Minibinder design against a PqqD family protein

Target, a PqqD family protein: MKENLLEHRPTQIKNNEIESVYENGKITIIYPKKFGRIEKWVKDRIGGPDQVRRPLDKFTTFIWENCNGENNIAEIISKFDRKFGEEVAPADVRVQKFIKQLLELNLITLNL

Starting binder, 77 residues in three helices: MDIDEIVKDFFKIFYRYSKSERREILLRLLERAYEDVVREAEDLFGSELDEKQLAYEVVFQAAVLLVYLAIYLSSNS

In silico complex, binder last:
């Protein structure tokens, strides 16, 4: 059963494993890869990076920067719509989709 | 589950297939791996995929799919 997310205040998780850096004028989120048993077996044999790099665009960078614990999702939607207008219509769908993605990746928490 | 042994057993079966069948299996695995990697990148954040990262991720995913195939064949013996 899902709670009403609009009242929640998304907050970037601050730990030494999650990084936010500017690249090409946009934020890239860098976080650890999650390795299941099969993935670990493969990694042990062919190597590879331990981190995932997710470059954001100008729209998702704006949303990410507003996940500071001071804005609930409704406020983020309002700011997003005001900032970008028709470029991001429908703003409510786009913000909530991105917030859901961040939650699934354990990059934010939701606080009341 | 002993993934090393399962994969070794898979290759014993794999080399019993004809040359054309082996090629087809490998191309199918690579095609599926490419589709998985691209779909995940497009679904997340909408950002461009670096060429070097793409190549690595496809190879990695193809290896993962091969292990899944090996496990499947060992379970249906």
């Amino acid at each position: 059963m899902k709670e009403n997310l609009l009242e929640h205040r998304p907050t970037q998780i601050k730990n030494n494993e999650i990084e936010s850096v500017y690249e090409n004028g946009k934020i890239t989120i860098i976080y650890p890869k999650k390795f299941g048993r099969i993935e670990k077996w493969v990694k042990d044999r062919i190597g590879g990076p331990d981190q995932v790099r997710r470059p954001l665009d100008k729209f998702t960078t704006f949303i990410w920067e507003n996940c500071n614990g001071e804005n609930n999702i409704a406020e983020i939607i309002s700011k997003f719509d005001r900032k970008f207008g028709e470029e991001v219509a429908p703003a409510d769908v786009r913000v909530q989709k991105f917030i859901k993605q961040l939650l699934e990746l354990n990059l934010i928490t939701l606080n009341l | 589950m002993d993934i090393d042994e399962i994969v070794k057993d898979f290759f014993k079966i794999f080399y019993r297939y004809s040359k054309s069948e082996r090629r087809e299996i490998l191309l199918r695995l690579l095609e599926r791996a490419y589709e998985d990697v691209v779909r995940e990148a497009e679904d997340l954040f909408g950002s461009e995929l670096d060429e070097k990262q793409l190549a690595y991720e496809v190879v990695f995913q193809a290896a993962v799919l091969l292990v899944y195939l090996a496990i499947y064949l060992s379970s249906n013996s």

The site has two parts. A target helix presents Ile38, Trp41, Val42 and Ile46 to the binder's first and third helices. The end of the binder's second helix meets a largely hydrophobic patch formed by target Arg54, Leu56, Phe98, Gln101 and Leu105. All structures and binding outcomes here are computed predictions, and none comes from an experiment. Each step mutates the baseline, meaning the best design so far, and its mutations are kept only if it ranks better.

Step 1. Leu44→Asn/Phe60→Leu/Tyr68→Asn ranks better than the starting binder and becomes the baseline. Asn44 stays against target Gln101 and adds a hydrogen bond that a leucine side chain cannot make. Leu60 keeps target Phe35, Glu39 and Val42, trading Lys43 and Ile46 for Lys33, while Asn68 gives up most of the tyrosine's contact with target Ile38. No single mutation can be credited.

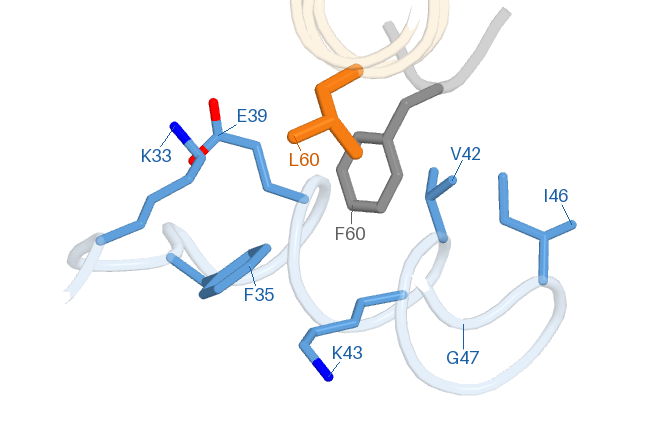
Phe60→Leu, with the old side chain gray, the new one orange, and target residues including Lys33, Phe35, Glu39 and Val42 blue. Dashes in these pictures mark polar contacts in a single prediction; some don't hold up in repeat predictions, and the text doesn't count them.

Step 2. Ile3→Leu/Glu42→Lys/Val59→Arg gives a poorer predicted binder. In the first helix, Leu3 retains target Trp41 but loses Arg37 and Ile38, and binder Asp4 no longer hydrogen bonds to that tryptophan. Arg59 only grazes target Ile46. Binder position 42 has no lasting contact before or after, so any effect of its charge reversal is probably indirect.

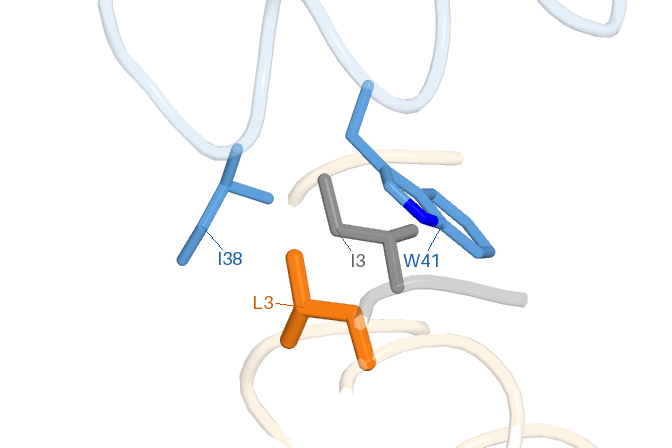
Ile3→Leu beside target Ile38 and Trp41, with the old binder overlaid on the new pose.

Step 3. Tyr56→Ile/Glu57→Phe/Val59→Ala ranks far worse, and the binder cannot be placed reliably. In the baseline, Tyr56 lies against target Phe35, Gly48 and Pro49 and hydrogen bonds to the Gly47 backbone, while binder Glu57 pairs with target Lys33. The replacement side chains can make neither polar interaction, which plausibly loosens the third helix.

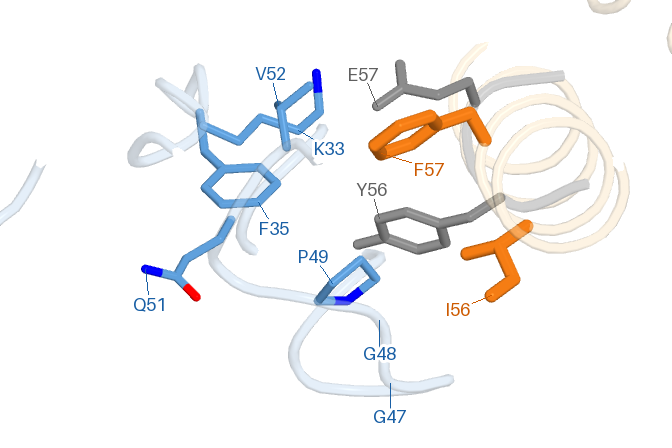
Tyr56→Ile/Glu57→Phe near target Lys33, Phe35, Gly47, Gly48 and Pro49.

Step 4. Phe45→Val/Gly46→Ala/Ser47→Arg is expected to reduce affinity sharply. At the end of the second helix, Phe45 spans target Arg54, Leu56, Phe98, Gln101 and Leu105, of which valine reaches only Phe98 and Gln101. In the following loop, Arg47 loses the serine's contact with target Pro55 and its hydrogen bond to the Leu56 backbone. An underfilled patch and a detached loop may both contribute.

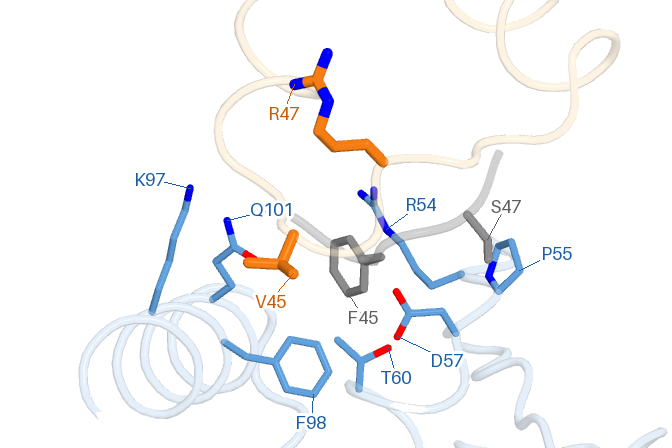
Phe45→Val/Ser47→Arg with target Arg54, Pro55, Phe98 and Gln101.

Step 5. Phe45→His/Asp50→Glu/Leu60→Gly makes a much poorer predicted binder, with no dependable model of the complex. Histidine is more polar than the ring it replaces, and glycine removes the side chain covering target Phe35 and Val42 while tending to destabilize helices. Either could be responsible. Binder Asp50 had only a marginal contact with target Arg53 to lose.

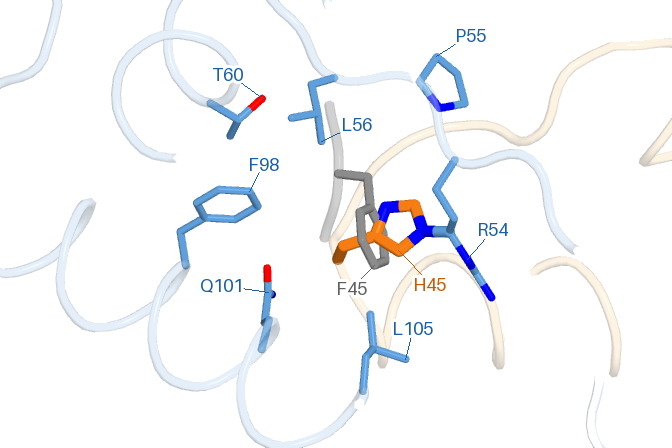
Phe45→His among target Arg54, Leu56, Phe98, Gln101 and Leu105.

Step 6. With Asp43→Arg/Glu57→Met/Val64→Ile, the design ranks far worse and its position on the target is uncertain. Methionine cannot keep Glu57's salt bridge to target Lys33. The Asp43 backbone hydrogen bonds to target Lys97, so arginine there may bring like charges together. Isoleucine adds bulk where Val64 meets target Ile38. These possible causes cannot be separated.

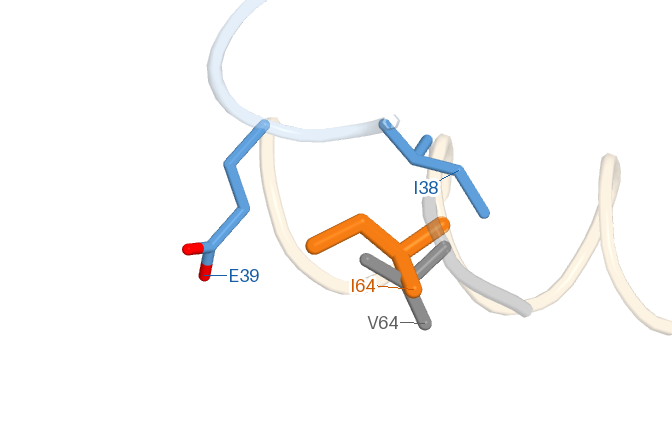
Val64→Ile by target Ile38 and Glu39, with the variant overlaid on the earlier pose.

Step 7. Ile3→Val/Phe45→Leu/Leu60→Ile is expected to reduce affinity greatly. Leu45 still occupies the hydrophobic patch but loses target Leu56 and the backbone hydrogen bond to Thr60. Ile60 touches only target Ile46, leaving Phe35 and Val42, and Val3 keeps only target Trp41. All these swaps preserve hydrophobic character, which suggests that side-chain shape matters too.

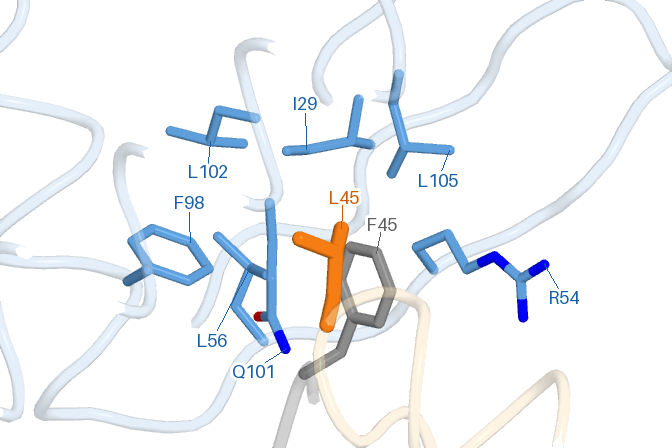
Phe45→Leu with target Arg54, Leu56, Phe98, Leu102 and Leu105.

Step 8. Glu40→Gly/Leu60→Arg/Asn68→Tyr ranks much worse. Arg60 makes broad contact, including hydrogen bonds to the backbone of target Gly47 and Pro49, but puts its positive charge near target Lys33. Tyr68 regains target Ile38, and Gly40 loses a faint contact with target Arg54. Elsewhere, hydrogen bonds to target Thr60 and Leu56 disappear. Repulsion and these losses may outweigh the added contacts.

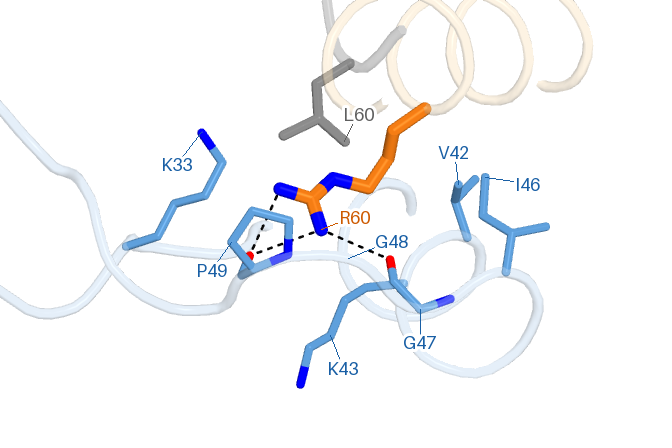
Leu60→Arg near target Lys33, Val42, Gly47 and Pro49.

Step 9. Ile3→Leu/Asp50→Glu/Val59→Arg is expected to enhance affinity, and all three mutations enter the baseline. Glu50, longer than aspartate, reaches from the loop to form a salt bridge with target Arg53, despite lying near target Glu23. Arg59 rests on target Ile46, and Leu3 again keeps only target Trp41. Step 2 shares Leu3 and Arg59, so the reversal comes from gaining binder Glu50, retaining binder Glu42, or both.

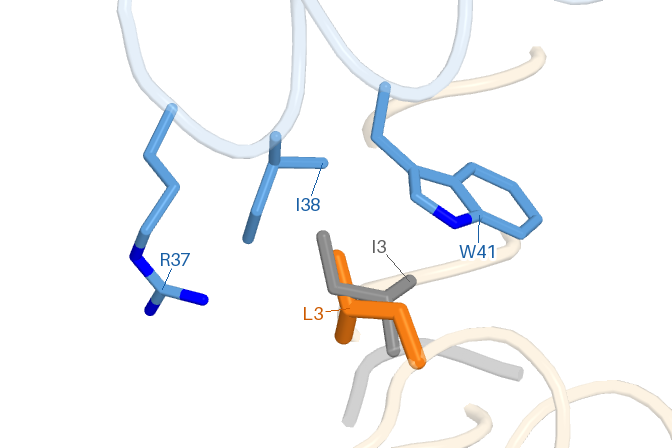
Ile3→Leu alongside target Arg37, Ile38 and Trp41.

Step 10. Leu3→Ile/Ala41→Glu/Leu60→Asp yields a far poorer predicted binder. Ile3 recovers target Arg37 and Ile38, and salt bridges form from Glu41 to target Arg54 and from Asp60 to target Lys33. However, the leucine's contacts with target Phe35 and Val42 are gone, as is binder Tyr56's hydrogen bond. New charge pairs apparently do not repay the cost of putting a carboxylate beside a nonpolar surface.

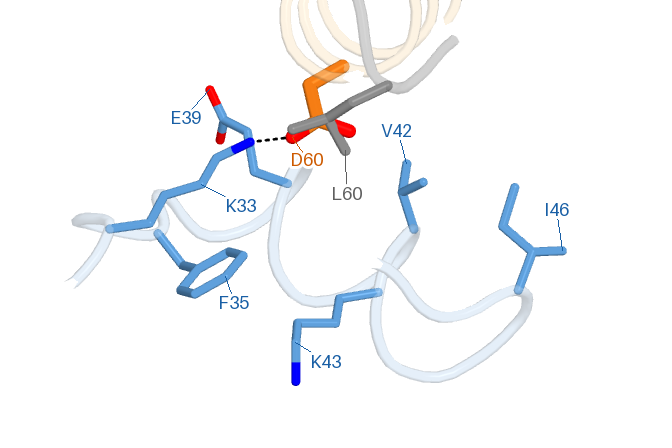
Leu60→Asp with target Lys33, Phe35, Glu39 and Val42.

Step 11. Phe45→Glu/Gln53→Tyr/Tyr56→Phe ranks far worse and leaves no trustworthy binding pose. Glu45 would bury a charge against target Leu56, Phe98 and Leu105. Phe56 lacks the hydroxyl available for bonding to the target Gly47 backbone, and Tyr53 replaces a glutamine that bonds to the target Arg53 backbone. Each is a plausible cost.

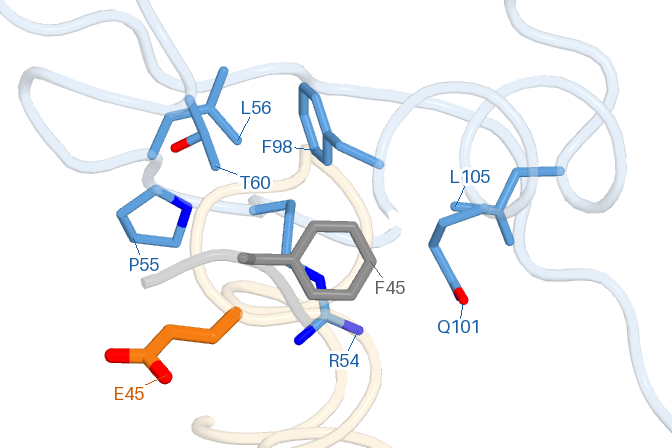
Phe45→Glu near target Leu56, Phe98 and Leu105, with the variant overlaid on the earlier pose.

Step 12. Glu48→Pro/Glu51→Pro/Leu65→Lys produces a better predicted binder, which becomes the baseline. Direct contacts do not explain this: binder position 48 still only brushes target Pro55, and positions 51 and 65 make no stable contact. Elsewhere, binder Asp4 regains its hydrogen bond to target Trp41, and binder Gln61 gains one to target Glu39. The prolines may stiffen the loop and the start of the third helix.

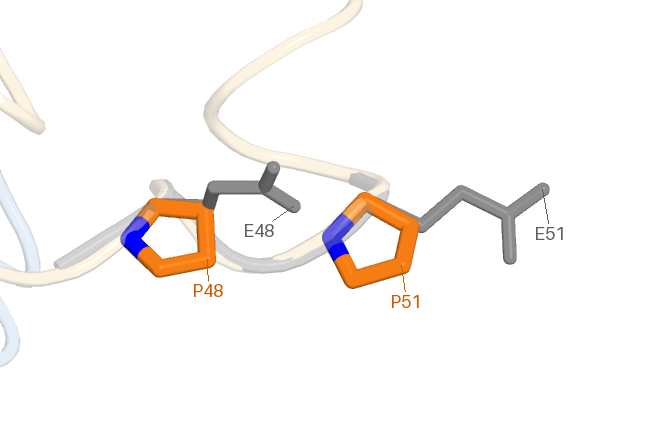
Glu48→Pro/Glu51→Pro, with no target residue near enough to draw.

Step 13. For Phe45→Trp/Gln53→Phe/Ala63→Asn, a large drop in affinity is expected, and no reliable complex emerges. Tryptophan may be too bulky for Phe45's place. Phe53 cannot reproduce the glutamine's hydrogen bond to target Arg53, and Asn63 puts a larger, polar group where alanine sits against target Val42.

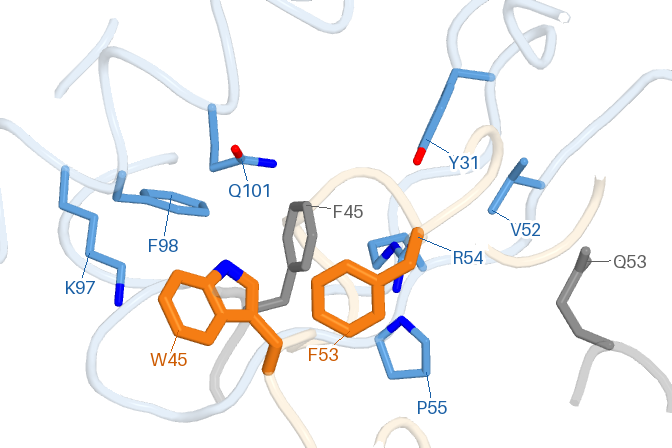
Phe45→Trp/Gln53→Phe by target Val52, Arg54 and Phe98, with the variant overlaid on the earlier pose.

Step 14. Asp43→Tyr/Asn44→His/Ala63→Glu ranks worse. Tyr43 and His44 make firmer contact than their predecessors with target Lys97 and Gln101, respectively, and Glu63 still meets target Val42. Lost contacts therefore offer little explanation, although holding a charged glutamate against that valine may be costly.

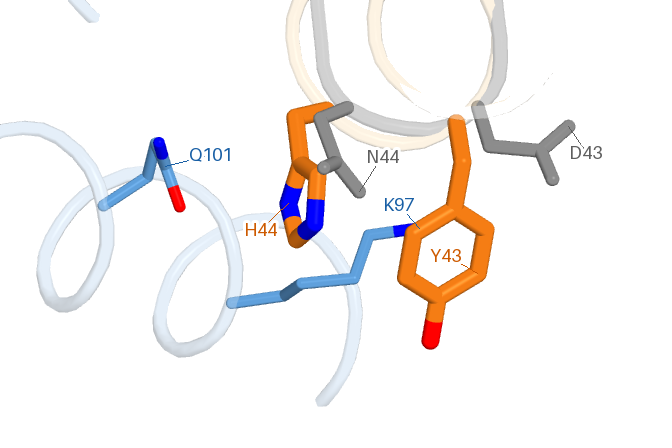
Asp43→Tyr/Asn44→His beside target Lys97 and Gln101.

Step 15. Ser47→Trp/Gln61→Asn/Val64→His is a much poorer predicted binder. Trp47 leaves target Pro55 and enters the hydrophobic patch, apparently competing with binder Phe45, which loses target Leu56 and a backbone hydrogen bond with target Asp57. On the third helix, the shorter Asn61 drops the hydrogen bond to target Glu39, and His64 keeps target Ile38 but not Glu39.

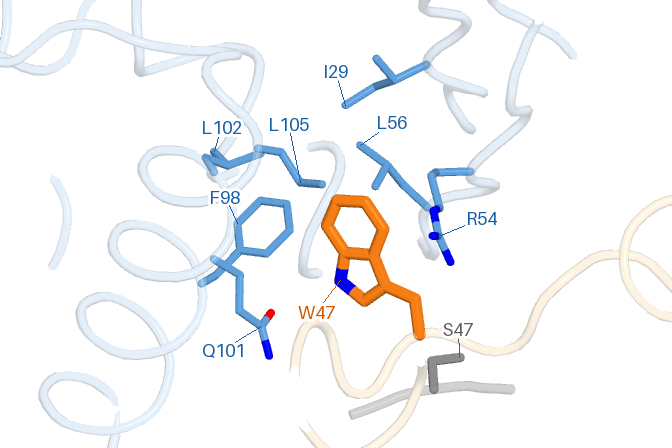
Ser47→Trp among target Arg54, Leu56, Phe98 and Leu105, with the old binder overlaid on the new pose.

Step 16. Asp43→Glu/Pro48→Asp/Ser75→Glu is expected to reduce affinity. The contacts give no reason: Glu43 and Asp48 remain at the fringes of target Lys97 and Pro55, and Glu75 stays off the interface. A more flexible loop or the extra negative charge might be responsible.

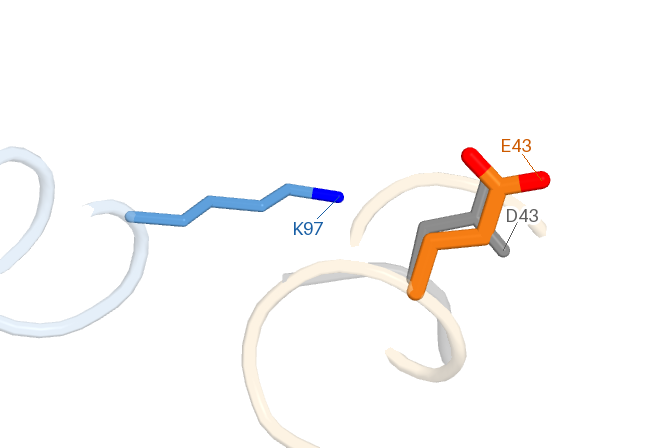
Asp43→Glu next to target Lys97.

Step 17. Gly46→His/Ser47→Leu/Glu50→Trp ranks far worse. His46 and Leu47 move onto target Phe98 and Gln101, while binder Phe45 loses target Arg54 and Leu56. As in step 15, larger loop residues seem to displace the phenylalanine. Trp50 lies against target Arg53 and bonds to it through the backbone, but the salt bridge is lost.

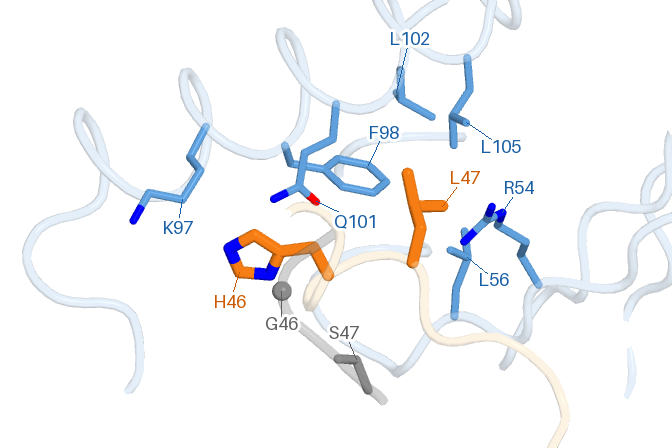
Gly46→His/Ser47→Leu near target Arg54, Lys97, Phe98 and Gln101, with the old binder overlaid on the new pose.

The best design is the one from step 12, which also carries the mutations of steps 1 and 9. It ranks far better than the starting binder, and its interface is predicted with confidence.

Final sequence: MDLDEIVKDFFKIFYRYSKSERREILLRLLERAYEDVVREAEDNFGSPLEPKQLAYEVRLQAAVKLVNLAIYLSSNS

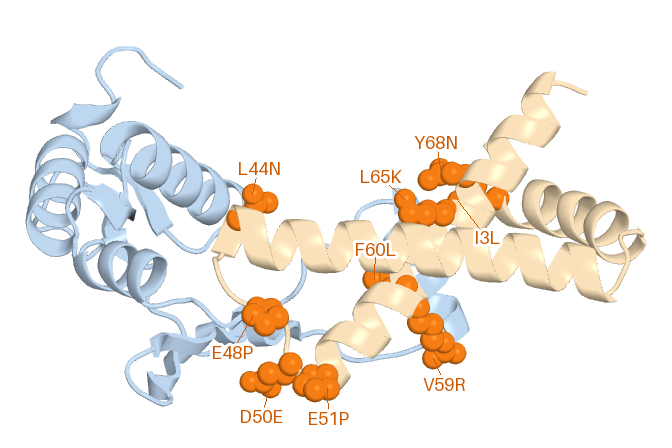
The final complex, with the target pale blue, the binder pale orange, and side chains that differ from the start as orange spheres.

The predictions favor a binder that covers both hydrophobic surfaces with closely fitting side chains. Phenylalanine suits binder position 45, against target Leu56, Phe98 and Leu105, with small neighbors at 46 and 47 to leave it room. Along the target helix bearing Ile38, Trp41 and Val42, the favored binder residues are the aliphatic Leu3, Val7, Leu60, Ala63, Val64 and Val67. Every variant replacing Phe45 or Leu60 ranks far worse, though always with other mutations present.

Around these surfaces, the predictions favor acidic binder residues at 4, 50 and 57, facing target Arg45, Arg53 and Lys33, respectively. They also favor binder Gln53 and Tyr56 as hydrogen bond partners for the target backbone, and possibly prolines at binder positions 48 and 51. They argue against charge at binder positions 45, 60 and 63, bulk at 46 and 47, and new salt bridges gained at the expense of hydrophobic fit.